# Shaping a minibinder for a LuxR family regulator

An arginine stands out at this site on the target, a LuxR family transcriptional regulator from the Burkholderia cepacia complex. It meets both acidic and hydrophobic side chains of a 74-residue, two-helix minibinder.

Target sequence: MKPQELNQFAVETMKFLSTILRTDKMLFYTVDRSADGPIFVPRDIDEDLLTSYMSSMRDVDPFNTERAWLSGSSVEVASKGAARVPYGERFMDFFGSYGFGEIVELFFRDAKRQLRGGLSIPLTHSQSKEEDVRRVVLDVANCHRFIEFNFVSQRLNASDADAEWYLNDFPLSKRETQIARLIADGRSNQEISEALCISLATVKSHLNNIFGKVQVTSRTALAAKILRQAVIR

Starting binder: MTKEEIKEKLEELAAEFVEKKRELFRLVKEINRLREEGGDQDEILALIFQGLKVFLQTFEIDKQLDKYERMLAA

Backbone model:
């Protein structure tokens, strides 16, 4: 992904979330293990905060890039993480000095679960009551997978690997896998017959075998079962 | 509910889920196409909002599918 496209994605993502969360303060970042380092795209974040964080607070951040990489988490709350790391109270005090009582962290991972980026959402002291934080966590969790999917699609040039991975969990033959995928794509039996150069009767026979192996009773149920698993998580 | 009523509801929910999921994938494809072509930022944002709405609908239908699947298995 080119830097301009990444900025466009970040700006759009933060604009989207600001509408839902009724907060404008966010920091989008990428994880880059190359010599160029990570990219930061702030929305309404004080430059002094970012400078001070980079100079002195990174080691005590409960969800710095290394800890977030190791955690495997999708959504975290900084105060809970800070309770588990040395000097985590210094991290919380630092953000407190800028008027923030809490930070909600989102992590975006690829299909191999490698950390590719994240989003930090600092909440003011008035927005940091337990009930308010819980609602923010719920709201971002509801849209986290959609944001992660869009982010990964832009970086990885979209792959069908997730759908095929799910199908590989069933004892389907290579031909049965091809047919099941075309069903999930919405192809008719006639279209499948033409695409695979087999008779309509052969397609129907394969479908009956697939139904038994996947334990579904209809074409619609098969498509639903595949598509329930076909989202980047 | 009888087992037949549960199976009918499951088929209904499955059809609704498939329709919404395919719509979601179409929206994501259109968003990606517009980004690659340098499309209008306001149009991209509108599609992202539409995508979230459809995604939340698939999420709610998936919860209903789980519910009725557990009822059928009981």
């Amino acid at each position: 992904m080119k830097p301009q496209e990444l900025n466009q994605f970040a700006v759009e993502t933060m604009k989207f979330l600001s509408t839902i969360l009724r907060t404008d303060k966010m920091l989008f970042y990428t994880v880059d293990r190359s010599a160029d380092g990570p990219i930061f795209v702030p929305r309404d974040i004080d430059e002094d905060l970012l400078t001070s964080y980079m100079s002195s607070m990174r080691d005590v951040d409960p969800f710095n890039t290394e800890r977030a990489w190791l955690s495997g988490s999708s959504v975290e709350v900084a105060s809970k993480g800070a309770a588990r790391v040395p000097y985590g109270e210094r991290f919380m005090d630092f953000f407190g000095s800028y008027g923030f009582g809490e930070i909600v962290e989102l992590f975006f991972r690829d299909a191999k679960r490698q950390l590719r980026g994240g989003l930090s959402i600092p909440l003011t002291h008035s927005q940091s009551k337990e009930e308010d934080v819980r609602r923010v966590v719920l709201d971002v969790a509801n849209c986290h997978r959609f944001i992660e999917f869009n982010f990964v699609s832009q970086r990885l040039n979209a792959s069908d690997a997730d759908a095929e991975w799910y199908l590989n969990d069933f004892p389907l033959s290579k031909r049965e896998t091809q047919i099941a995928r075309l069903i999930a794509d919405g192809r008719s039996n006639q279209e499948i017959s033409e695409a695979l150069c087999i008779s309509l009767a052969t397609v129907k026979s394969h479908l009956n075998n697939i139904f038994g192996k996947v334990q579904v009773t209809s074409r619609t149920a098969l498509a639903a079962k595949i598509l329930r698993q076909a989202v980047i998580r | 509910m009888t087992k037949e009523e549960i199976k009918e509801k499951l088929e209904e929910l499955a059809a609704e889920f498939v329709e919404k999921k395919r719509e979601l994938f179409r929206l994501v494809k259109e968003i990606n196409r517009l980004r690659e072509e340098g499309g209008d930022q306001d149009e991209i944002l509108a599609l992202i909002f539409q995508g979230l709405k459809v995604f939340l609908q698939t999420f709610e239908i998936d919860k209903q599918l789980d519910k009725y699947e557990r009822m059928l298995a009981a």

That arginine, R228, forms salt bridges with binder D62, D66 and E69 and lies against binder F17 and L65. Elsewhere, target F16, F146 and F149 offer an aromatic surface. Every structure here is modelled, and each effect on binding comes from calculation rather than experiment. Each round mutates the running best, initially the starting binder.

## Round 1: E to S at position 36

Problem: Binder E36, in helix 1, makes no lasting target contact. Does serine change anything?

Solution: The mutation is computed to be favorable and joins the running best. S36 makes no lasting contact either. Among shifts elsewhere, binder R35 gains a hydrogen bond to target Q154, so the benefit may be indirect.

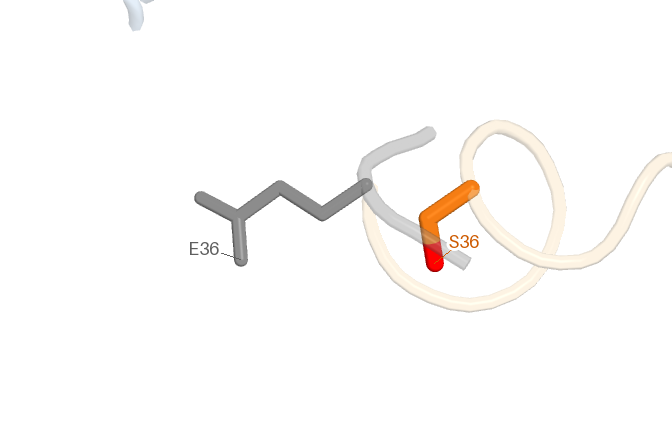
E to S at position 36, with the old side chain gray and the new orange; target residues, blue in close-ups, are too distant to appear. In every panel, a dashed line is a polar contact in that particular model; only those that persist from model to model count as bonds in the text.

## Round 2: L to W at position 24

Problem: Binder L24, in helix 1, rests on target F149. What does a large aromatic ring do?

Solution: The two designs perform about equally in silico, so leucine stays. W24 reaches target F146 as well, but binder F25, N32 and R35 lose contacts, perhaps cancelling the gain.

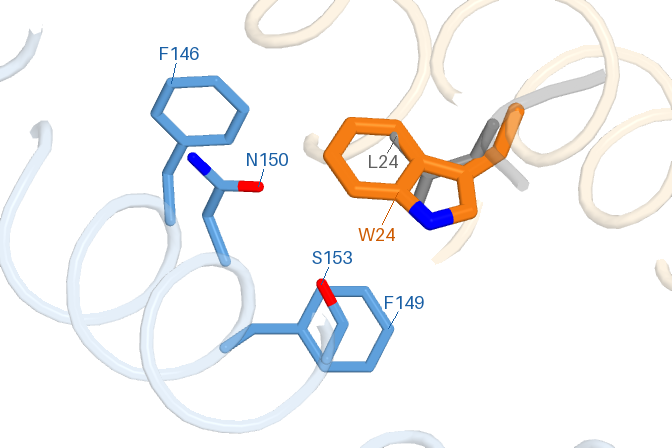
L to W at position 24, with target F146, F149, N150 and S153.

## Round 3: A to L at position 14

Problem: Binder A14, in helix 1, grazes target T220 and A224. How does leucine fare?

Solution: It is expected to hurt and is dropped. L14 packs against target A224, but binder E11 loses its hydrogen bond to target S218. The extra bulk may displace this end of the helix.

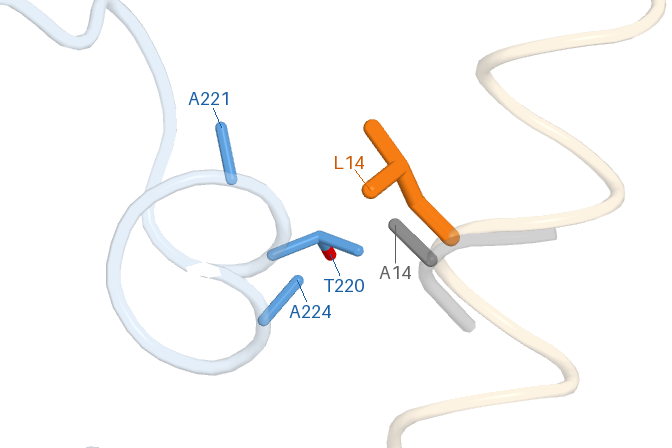
A to L at position 14, with target T220, A221 and A224.

## Round 4: F to M at position 17

Problem: Binder F17, in helix 1, sits against target A224, L227, R228 and V231. What follows with methionine?

Solution: The mutation is predicted to destabilize the complex greatly, so F17 remains. The variant cannot be placed reliably, leaving its contacts unknown. A flexible chain plausibly cannot replace the ring's broad packing.

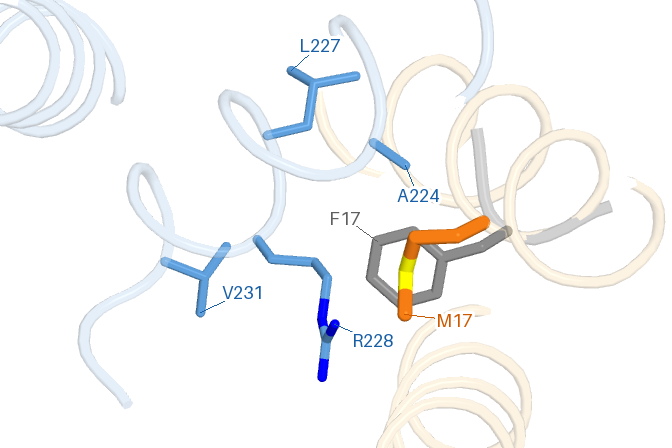
F to M at position 17, with target A224, L227, R228 and V231.

## Round 5: F to S at position 55

Problem: Binder F55, in helix 2, contacts target R145, F146 and F149. What is the effect of a small polar residue?

Solution: Serine underperforms in silico and is not kept. The binder shifts, and S55 only brushes target N142. Lost aromatic packing is the likely cost.

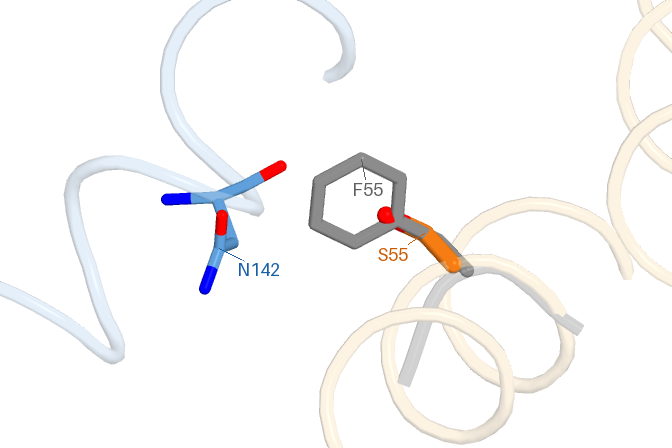
F to S at position 55, with target N142 and the old binder laid onto the new pose.

## Round 6: L to K at position 65

Problem: Binder L65, in helix 2, leans on target R228. How does lysine compare?

Solution: It is computed to be strongly unfavorable, and leucine stays. No trustworthy arrangement emerges, but a positive charge here might repel target R228 and compete for its acidic partners.

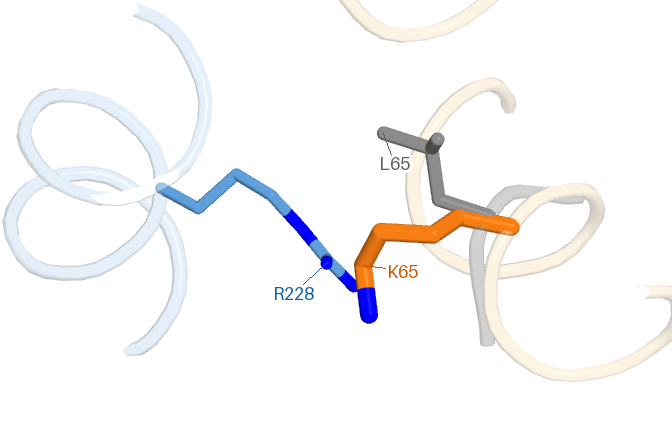
L to K at position 65, with target R228 and the variant laid onto the earlier pose.

## Round 7: T to Y at position 58

Problem: Binder T58, in helix 2, lightly touches target V231. What happens with tyrosine?

Solution: This mutation is expected to hurt and is set aside. Y58 merely skims target F149, and the contacts do not explain the result.

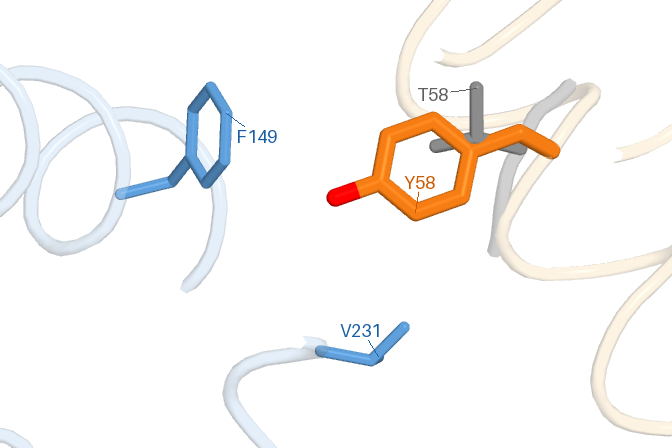
T to Y at position 58, with target F149 and V231.

## Round 8: F to Y at position 55

Problem: Binder F55 lies against target R145, F146 and F149. Does adding a hydroxyl matter?

Solution: Tyrosine is predicted to destabilize the complex, so phenylalanine remains. Y55 keeps target R145 and F146 but loses F149, and binder R35 loses its bond to target Q154. As with serine, a polar group seems ill suited to this spot.

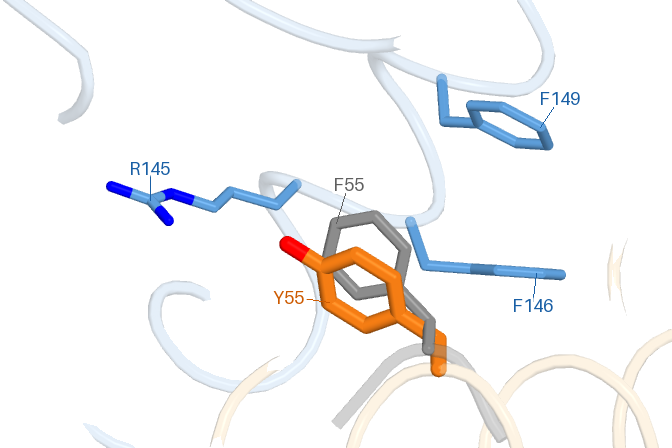
F to Y at position 55, with target R145, F146 and F149.

## Round 9: A to V at position 14

Problem: Binder A14 just reaches target T220 and A224. What does branched valine do?

Solution: Valine underperforms in silico, leaving alanine in place. V14 rests on target T220, and the bond from binder E11 to target S218 again disappears. Both larger residues share this loss, suggesting limited room.

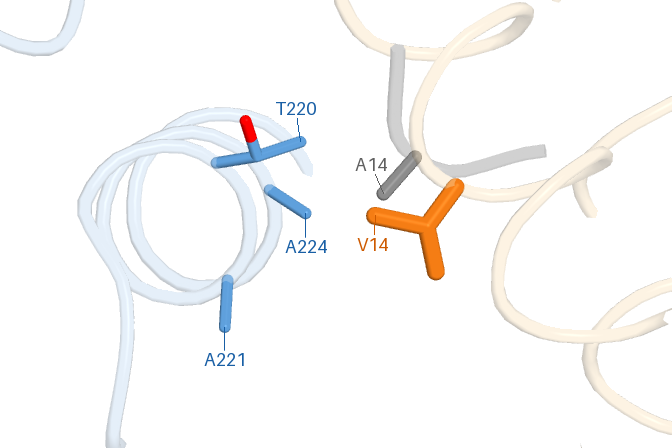
A to V at position 14, with target T220, A221 and A224.

## Round 10: F to A at position 25

Problem: Binder F25, in helix 1, meets target F149. What comes of trimming it to alanine?

Solution: The mutation is expected to hurt badly and is discarded. A25 holds no steady contact, the binder moves, and its R35 loses contacts with target Q8, E12 and Q154. The ring probably helps seat the whole helix.

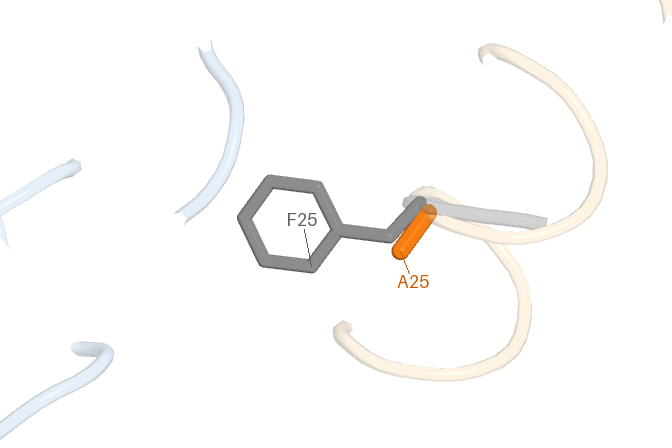
F to A at position 25, with the old binder laid onto the new pose and no target residue near enough to draw.

## Round 11: I to Y at position 48

Problem: Binder I48, in helix 2, packs against target F16 and F146. How does tyrosine perform?

Solution: It is predicted to stabilize the complex and enters the running best. Y48 gives up target F146 but keeps F16, and both packs against and hydrogen-bonds to target E12. A ring with a polar tip appears to suit this boundary between aromatic and charged surface.

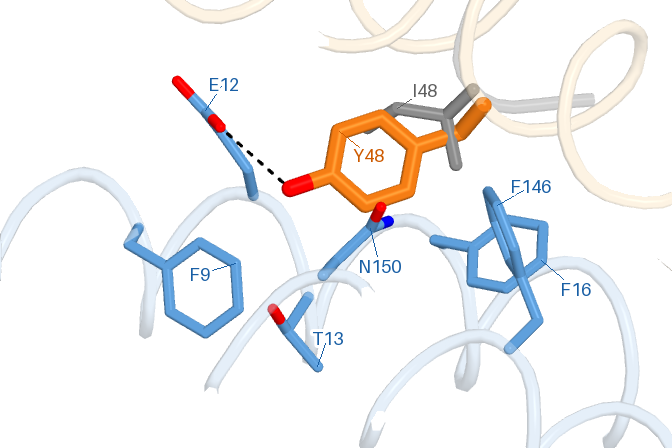
I to Y at position 48, with target residues including E12, F16 and F146.

## Round 12: G to A at position 51

Problem: Binder G51, in helix 2, scarcely meets target F146. What does a methyl group change?

Solution: The effect is computed to be roughly neutral, so glycine stays. A51 and binder Y48 now both pack against target F146, apparently with little net benefit.

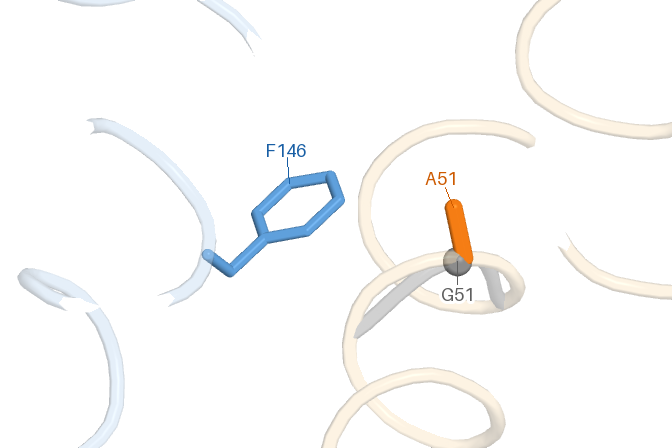
G to A at position 51, with target F146.

## Round 13: K to A at position 21

Problem: Binder K21, in helix 1, rests on target L227. What comes of shortening it to alanine?

Solution: Alanine outperforms lysine in silico by a wide margin and joins the running best. A21 still meets target L227, while binder F17 gains target I232, and binder L24 and F25 gain target V231. Removing a long, charged chain probably lets these hydrophobic surfaces close together.

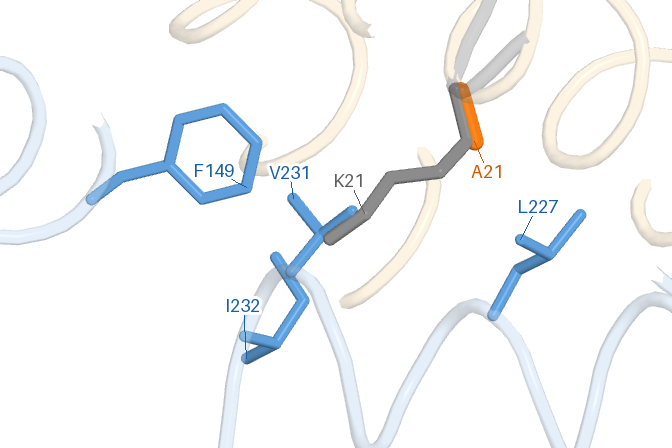
K to A at position 21, with target F149, L227, V231 and I232.

## Round 14: A to L at position 15

Problem: Binder A15, in helix 1, brushes target T220. How does leucine fare here?

Solution: It is expected to make little difference and is not carried forward. L15 packs against target T220, but this contact may be too peripheral to matter.

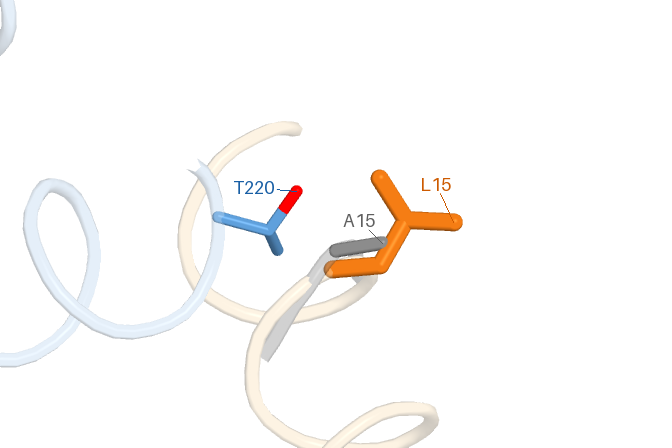
A to L at position 15, with target T220.

## Round 15: D to Q at position 66

Problem: Binder D66, in helix 2, forms a salt bridge with target R228. What does uncharged glutamine do?

Solution: Predicted stability is about the same, so aspartate stays. Q66 only grazes the arginine, suggesting that binder D62 and E69 supply enough negative charge.

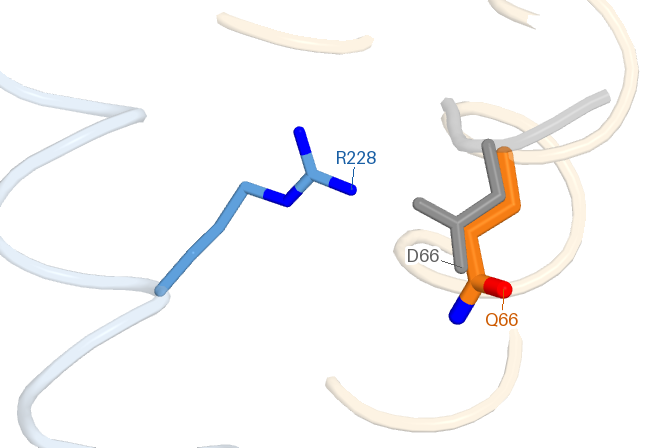
D to Q at position 66, with target R228.

## The overall best

The best design comes from round 13 and combines E to S at position 36, I to Y at position 48 and K to A at position 21. It far outperforms the start in silico.

Final binder: MTKEEIKEKLEELAAEFVEKARELFRLVKEINRLRSEGGDQDEILALYFQGLKVFLQTFEIDKQLDKYERMLAA

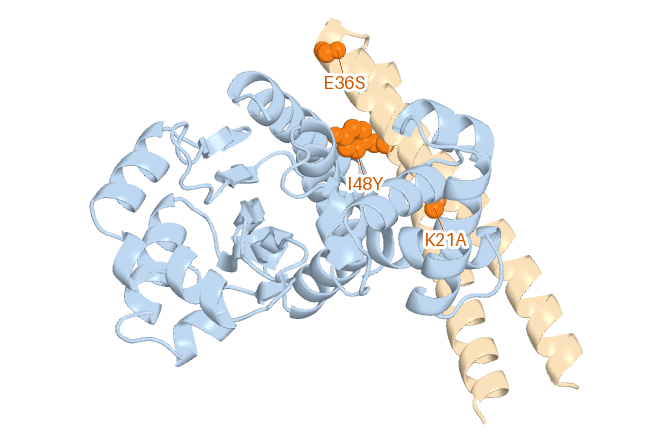
The final complex, with the target pale blue, the binder pale orange and side chains that differ from the start as orange spheres.

## What this target wants

The predictions favor phenylalanines at binder positions 17, 25 and 55, covering the surface around target F146, F149 and L227. Beside target R228, they favor leucine at binder position 65 among acidic neighbors, although the charge at 66 appears dispensable. Tyrosine at binder position 48 suits target E12 and F16, and serine is preferred to glutamate at 36, probably indirectly.

Alanine is favored at binder positions 14 and 21, where space seems tight, while extra bulk at 15, 24 or 51 brings no clear predicted gain. The models argue against enlarging position 14, placing lysine at 21 or 65, putting tyrosine at 55 or 58, and removing the rings at 17, 25 or 55.